# Side-chain variation in a nanobody against a *Myroides marinus* protein

The target is the ATP synthase F1 complex delta/epsilon subunit N-terminal domain-containing protein of *Myroides marinus*, or possibly one domain of it: MSIVHKPIEVYIDNEDSDDGFYNLGFVMNREVGVLPHHVGLCRDFIEEPDYVYIEADDQIYGFLTNQISYEIKGTLLTITLLDEHVFYWNKEKTFTVEFDIINSKEIKHCLEVMCNFESI

The starting binder is a 121-residue nanobody (VHH): EVQLLESGGGLVQPGGSLRLSCAASGFTFSNAIMSWVRQAPGKGPEWVSGINLSGIDTYYAASVKGRFTISRDNSKNTLYLQMNSLRAEDTAVYYCARSGSFKGYVIARPRGQGTLVTVSS

The predicted pose of the binder on its target:
Amino acid sequence: MSIVHKPIEVYIDNEDSDDGFYNLGFVMNREVGVLPHHVGLCRDFIEEPDYVYIEADDQIYGFLTNQISYEIKGTLLTITLLDEHVFYWNKEKTFTVEFDIINSKEIKHCLEVMCNFESI
Amino acid sequence: EVQLLESGGGLVQPGGSLRLSCAASGFTFSNAIMSWVRQAPGKGPEWVSGINLSGIDTYYAASVKGRFTISRDNSKNTLYLQMNSLRAEDTAVYYCARSGSFKGYVIARPRGQGTLVTVSS
């Protein structure tokens, strides 16, 4: 059974701006030794238009990819890595997080933009 | 239009202090992870410090930890860097940046011209 993470903080930076910068992330905890502390997705359409940046806890575990999918079922978001990468703390290819329904529209929009790798 | 306007730099003696400010506009500042990045003459950019949305979580490069303090005031759309015990090696142009990383420098996009800090006797 996959672990469903319950975040204590969500950050959503998806304003319509001319800088093409999108950031979506989840802080799970601040406890020493309880991993992960945070997982984030970031896309910069000006500097790295072909990739999303995925990071957990520290940039040493971060990577660029365009081989990623997501699924939203109710208030559960599942991120799946489709290339050689794995999440560092458990070596799995999936990450599932629960989000507050009030954030559903903004989370969906952010993912639709960030995880769209067609050049049109 | 996203704008980041850095200020507060100047010439200071070793051991001195400066407080940098970054005025942000054109995006919802309270939704953005922010960082300070610096660039010394002839060097590549170096991440200095990062801060989460609320300002509760703060992060520092080893070279500045204990001397620099990052903070933010979301009601004023302003990011701060208090720099104490300044050293010659802190001489650089300092930029604030909207960031995709809490800790480290991977996706941090400076947009302003920066503010020059010169530490010299």

The site centres on target strands bearing Y11, F21, H38, C42 and Y53, set among acidic residues such as E9, D13, D19, D44, E48 and E55. The nanobody meets it with all three binding loops, CDR1 to CDR3, and a little framework. Numbering is sequential along each chain, without an antibody scheme, and residues belong to the binder unless assigned to the target.

All structures and binding outcomes here are computational predictions, not measurements. Each candidate is built on and compared with the parent, the leading design at that point, and its swaps are kept only if it is favored.

## 1. Positions 31 and 107

The candidate combines N31->K in CDR1 with I107->K in CDR3. N31 only grazes target I12 and D13, while I107 rests against target F21, C42 and Y53.

The calculation favors the pair, which enters the parent. K31 forms salt bridges with target E15 and E106. K107 still lies along target C42 and Y53 and reaches E48. Lysine offers both a hydrocarbon stem and a positive tip, plausibly suiting this surface, though neither swap is tested alone.

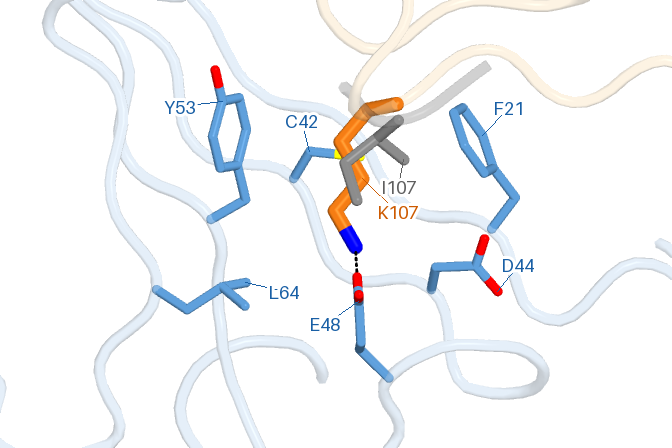
I107->K, with the old side chain gray, the new one orange, and target residues including C42, E48 and Y53 blue. Here and below, any dashes link polar atoms that lie close in one sampled model; only those that persist from model to model count as bonds in the text.

## 2. Positions 28, 53 and 100

The swaps are T28->K, L53->W and G100->I. T28 brushes target E15, L53 in CDR2 leans on target Y11, and G100 in CDR3 skims target F21, N23, C42 and Y53.

The result is a predicted loss. Each larger residue finds contacts, but S99 loses its backbone hydrogen bond to target N23, and K107 leaves target C42 and Y53. The added bulk may disturb how CDR3 sits.

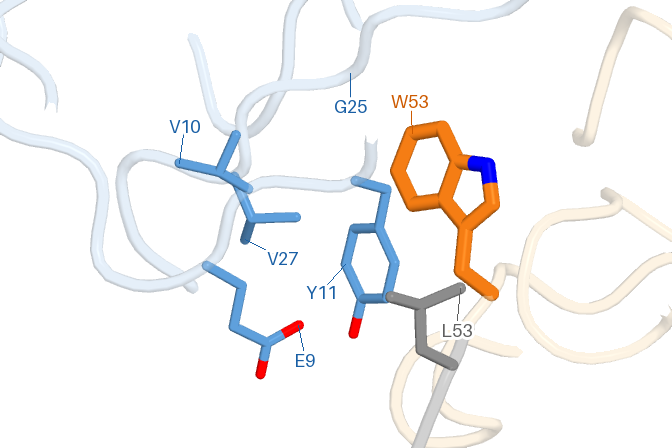
L53->W beside target E9, Y11 and G25.

## 3. Positions 31 and 53

K31->N replaces the lysine paired with target E15 and E106, and L53->V shortens the residue against target Y11.

This candidate is more likely to bind, by the model, and becomes the parent. N31 makes little contact, but V53 touches both target E9 and Y11, and neighbouring S54 gains a hydrogen bond to that glutamate. Valine may let CDR2 settle closer, and the salt bridges at 31 appear dispensable.

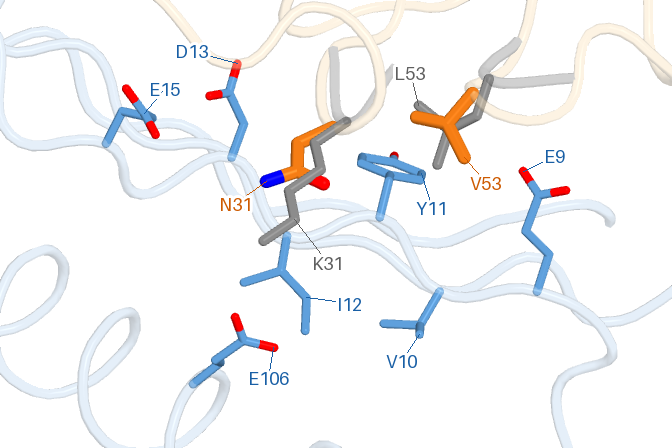
L53->V and K31->N with target E9, Y11, E15 and E106.

## 4. Positions 52 and 53

Both N52->R and V53->Q fall in CDR2, where N52 hydrogen-bonds to target E9 and V53 contacts target E9 and Y11.

The calculation strongly disfavors them. R52 turns to target Y11 and H38, while Q53 retains only target Y11. Despite its complementary charge, arginine may be too long to engage target E9 from here.

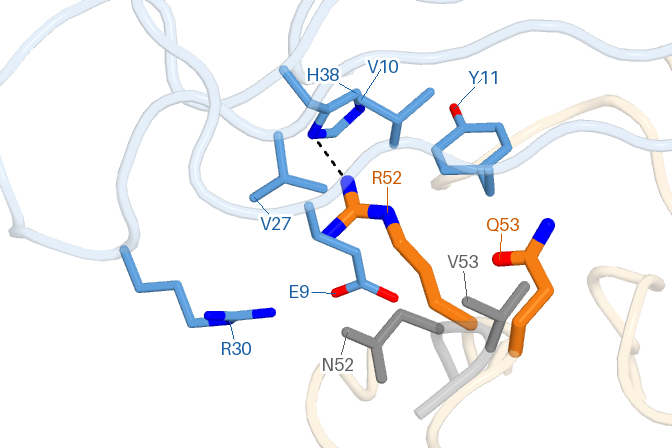
N52->R and V53->Q near target E9, Y11 and H38.

## 5. Positions 26, 57 and 109

This candidate carries G26->L, D57->R and R109->K. G26 lies at the edge of target S17. D57 pairs with target R30, close to the like-charged E9, and R109 bridges target D19 and D44 while touching F21.

A large predicted loss follows. The model cannot place the nanobody reliably, so contacts offer no explanation. Repulsion between R57 and target R30 is one possibility.

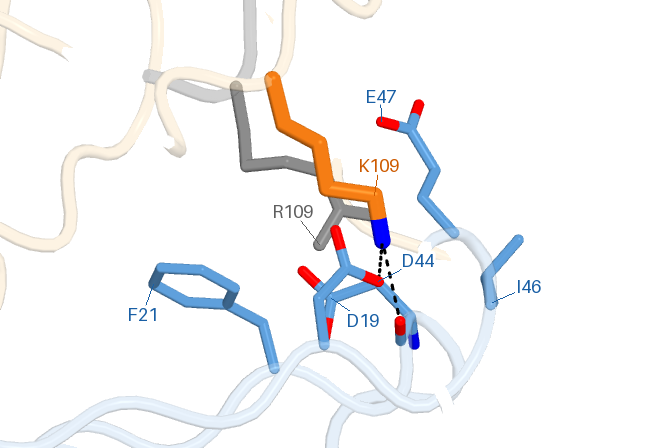
R109->K with target D19, F21 and D44.

## 6. Positions 33, 57 and 98

Here I33->L joins D57->V and R98->L. I33 contacts target Y11, D57 pairs with target R30, and R98 lies against target F21 while bridging D13 and D19.

By the model, binding becomes much less likely, and no dependable arrangement emerges. Removing salt bridges from both CDR2 and CDR3 is a plausible cause, but the effects cannot be separated.

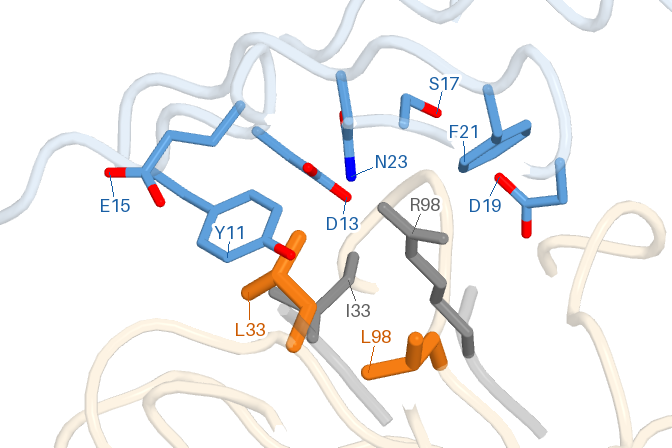
R98->L and I33->L with target Y11, D13, D19 and F21.

## 7. Positions 100 and 107

G100->I adds a side chain near target F21 and C42. K107->L replaces the lysine that runs along target C42 and Y53 to E48.

The pair is heavily disfavored by the calculation. I100 meets target F21 and C42, but L107 scarcely reaches target E47, and both K103 and V106 lose contact with target Q59. Without the charge at 107, this stretch of CDR3 may be poorly anchored.

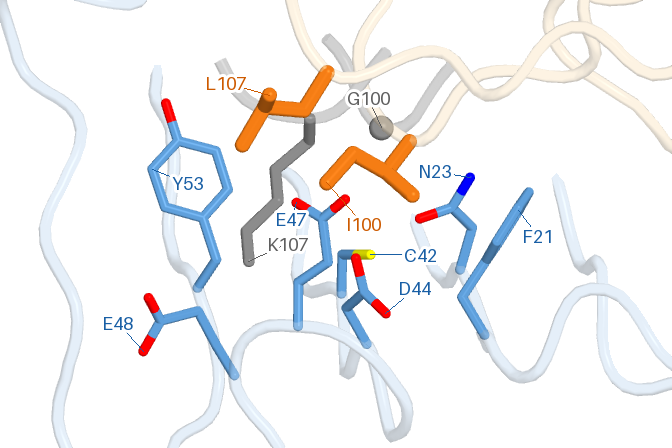
G100->I and K107->L among target F21, C42, E48 and Y53.

## 8. Positions 31, 102 and 105

The swaps are N31->K, F102->M and Y105->R. N31 has only marginal contacts, F102 sits against target Y11, V27 and H38, and the Y105 backbone hydrogen-bonds to target Q59.

A predicted gain carries all three forward. K31 pairs with target E106. M102 keeps target Y11 and H38 and adds a backbone hydrogen bond to E55. R105 bridges to target E48 and takes over V106's contacts with target Y53 and Q59. Better charge complementarity probably contributes, although no swap can be credited individually.

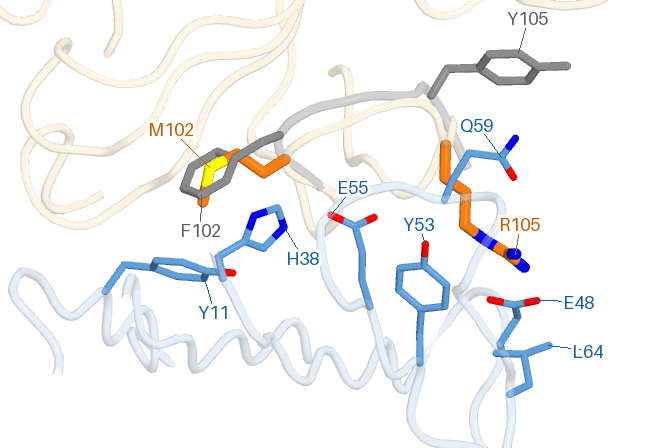
F102->M and Y105->R with target Y11, H38, E48 and Y53.

## 9. Positions 26, 101 and 103

G26->F, at the periphery, accompanies S101->D and K103->N. S101 hydrogen-bonds to target E55. K103 pairs with target D58 and bonds through its backbone to target E55 and Q59.

The predicted loss is large, and the nanobody shifts. F26 finds no lasting partner, D101 and N103 hardly engage, and CDR2 loses hydrogen bonds to target E9. An aspartate beside target E55 would be repelled, which may drive the movement.

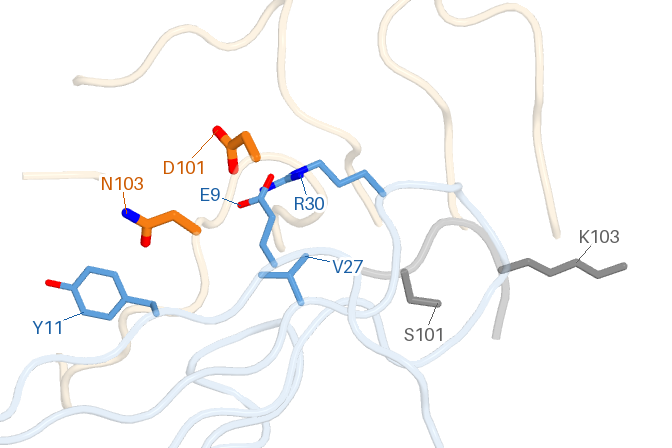
K103->N and S101->D near target Y11, V27 and R30, with the parent overlaid on the new pose.

## 10. Positions 32, 101 and 107

This candidate combines A32->H, S101->H and K107->Y. A32 grazes target D13, S101 bonds to target E55, and K107 contacts target C42, E48 and Y53.

It is far less likely to bind, by the model, which yields no trustworthy complex. Crowding by the new rings or the missing positive charge could be responsible, but no contacts are available to decide.

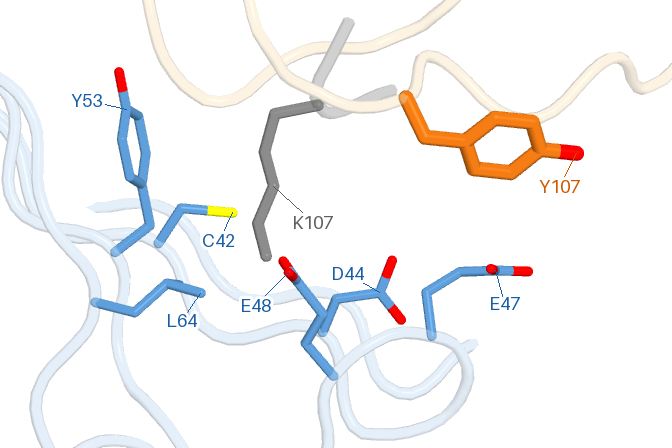
K107->Y near target C42, E48 and Y53, with the candidate overlaid on the parent's pose.

## 11. Positions 98 and 101

R98->H changes the partner of target D13, D19 and F21, and S101->R changes that of target E55.

The calculation strongly disfavors the candidate and leaves its placement uncertain. Histidine, shorter and mostly neutral, probably cannot reproduce the salt bridges of R98, while arginine may not fit the serine's space.

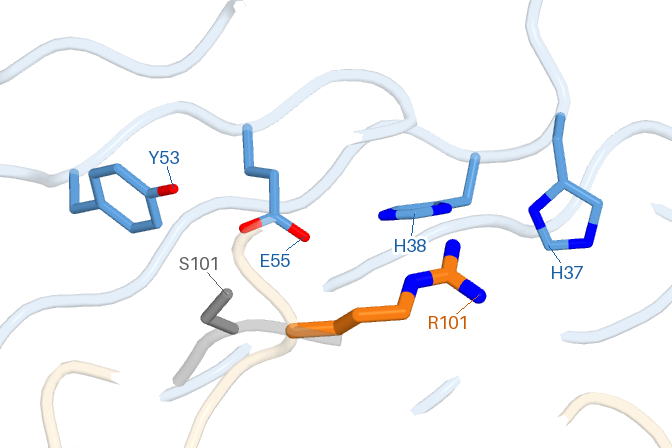
S101->R near target H38, Y53 and E55, with the candidate superposed on the parent's pose.

## 12. Positions 102 and 109

The swaps are M102->T and R109->L. M102 lies against target Y11 and H38, while R109 touches target D19, F21 and I46 and pairs with D44.

Together they bring a large predicted loss. T102 hydrogen-bonds to target H38 but no longer reaches Y11, and L109 makes only a backbone hydrogen bond to target E47. Reduced nonpolar contact and the lost salt bridge may both matter.

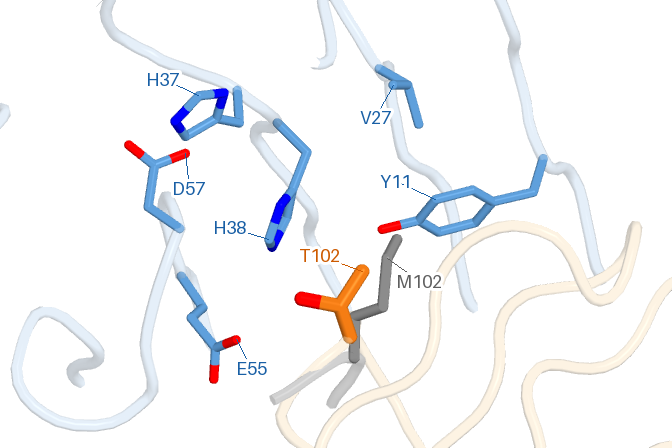
M102->T beside target Y11, H38 and E55.

## 13. Positions 102, 105 and 107

M102->F, R105->Y and K107->I restore the starting CDR3. In the parent, the M102 backbone bonds to target E55, and both basic residues pair with target E48.

The model rates binding much less likely. F102 regains target V27, I107 regains target F21, and Y105 bonds through its backbone to target Q59. The recovered contacts apparently do not compensate for giving up the salt bridges to target E48.

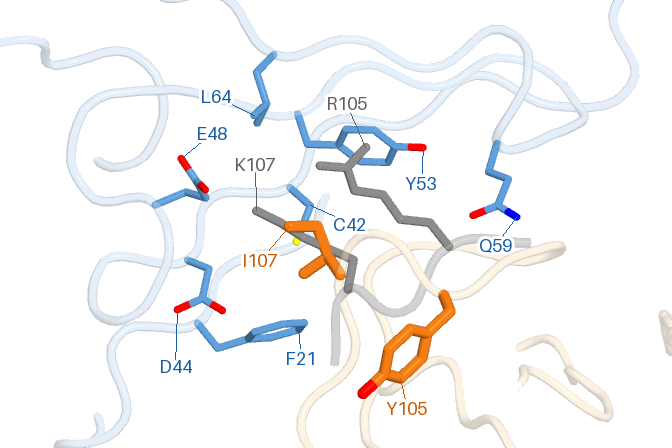
K107->I and R105->Y with target F21, E48, Y53 and Q59.

## 14. Positions 54 and 101

S54->T and S101->R replace serines that hydrogen-bond to target E9 and E55, respectively.

This pair is sharply disfavored by the calculation. T54 still bonds to target E9. R101 reaches target E48 and Y53, but M102 and K103 lose backbone bonds to target E55 and Q59, respectively. Arginine is the likelier cause, suggesting that a new salt bridge can cost more in loop fit than it returns.

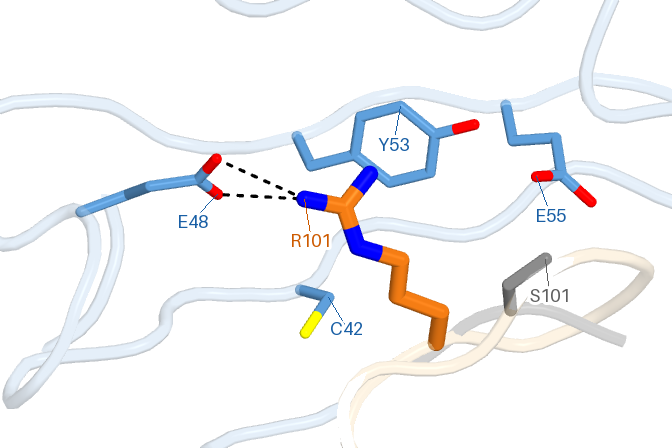
S101->R among target C42, E48, Y53 and E55.

## 15. Positions 52, 53 and 109

Here N52->K, V53->H and R109->H come together. N52 bonds to target E9, V53 touches target Y11, and R109 spans target D19, F21, D44 and I46.

The outcome is a steep predicted loss. K52 goes to target H38, as arginine did, and H53 bonds to target E9. H109 merely brushes target E47, and S54 and S101 lose hydrogen bonds. Both a long residue at 52 and the removal of R109 may unsettle the interface.

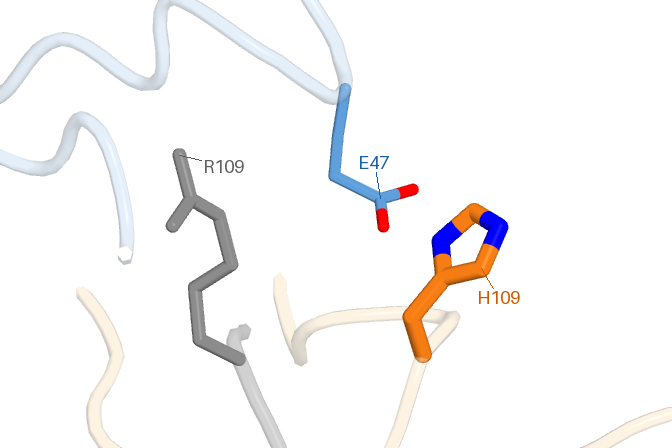
R109->H near target E47, with the parent superposed on the new pose.

## 16. Positions 31 and 101

K31->Y and S101->F put aromatic rings in place of the partners of target E106 and E55.

By the model, this candidate is much less likely to bind. Y31 engages target I12 and N103, and F101 covers target G40, C42, Y53 and E55. However, M102 and K103 lose the same backbone bonds as in candidate 14, again suggesting that bulk at 101 displaces its neighbours.

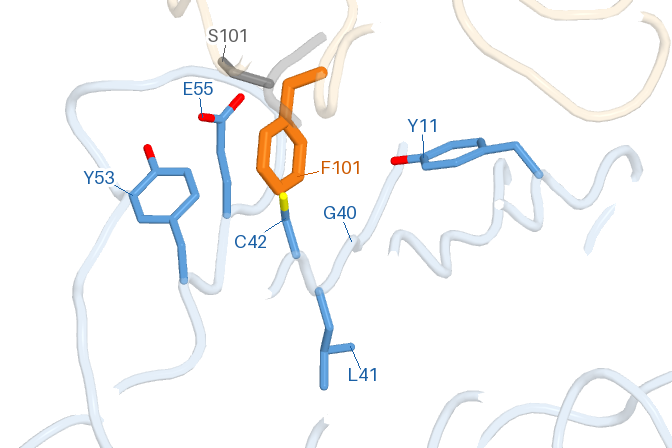
S101->F against target G40, C42, Y53 and E55.

## 17. Positions 52, 100 and 103

The swaps are N52->S, G100->I and K103->F. N52 bonds to target E9, G100 sits loosely near target F21 and C42, and K103 pairs with target D58.

The calculation favors this candidate, and its swaps are kept. S52 has little contact, but I100 rests on target F21 and C42. F103 lies against target D57 and D58, preserving backbone bonds to target E55 and Q59. Elsewhere, V53 gains a backbone bond to target E9, and Y59 engages target H38. Extra packing probably helps because the loop stays seated. G100->I also appears in disfavored candidates, so its own contribution is unresolved.

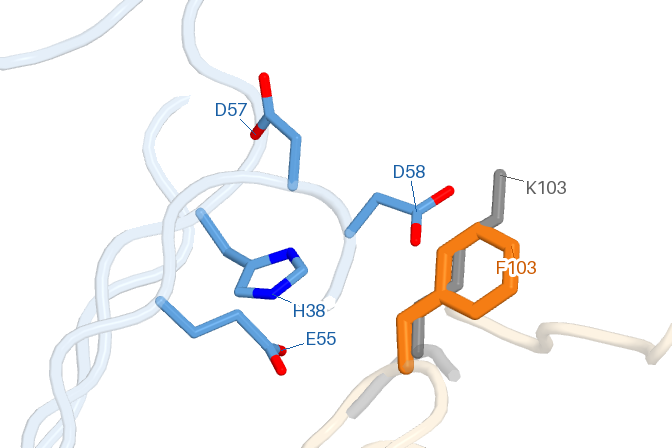
K103->F beside target H38, E55, D57 and D58.

## What the predictions favor

Candidate 17 ranks highest in the series and is far more likely to bind than the start, by the model: EVQLLESGGGLVQPGGSLRLSCAASGFTFSKAIMSWVRQAPGKGPEWVSGISVSGIDTYYAASVKGRFTISRDNSKNTLYLQMNSLRAEDTAVYYCARSISMFGRVKARPRGQGTLVTVSS

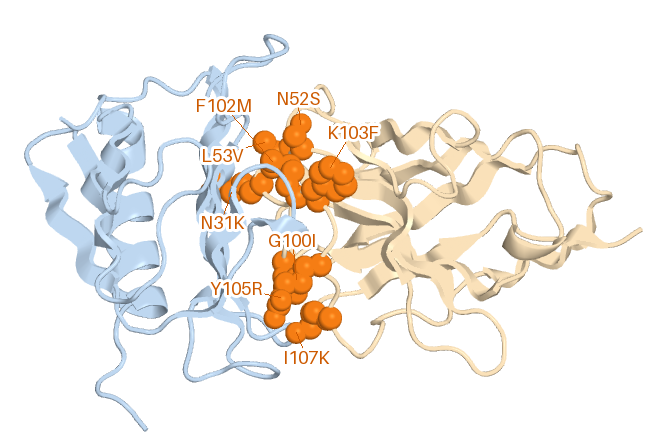
The final complex, with the target pale blue, the binder pale orange and side chains that differ from the start as orange spheres.

The predictions favor a CDR3 whose positive charges meet particular target acids: R98 at target D13 and D19, R105 at target E48, and K107 at target E48 or, in the final model, D44. Framework R111 adds bridges to target D18 and D19. Arginine also looks preferable at 109, since every candidate replacing it is disfavored, although it is not among the final model's main contacts.

Nonpolar side chains are favored between these charges, with I33, V53 and M102 around target Y11, I100 on target F21 and C42, and F103 over target D57 and D58. Small polar residues suit 52, 54 and especially 101, where serine bonds to target E55 and appears to let the adjoining backbone do likewise. Binder D57 is an acidic exception, matched to target R30.

The calculations argue against bulk or negative charge at 101, long basic residues at 52, and loss of the charges at 57, 98, 107 or 109. Because the swaps come in groups, each preference is an inference. Overall, added charge and packing are favored when they leave the backbone hydrogen bonds between CDR3 and the target largely intact.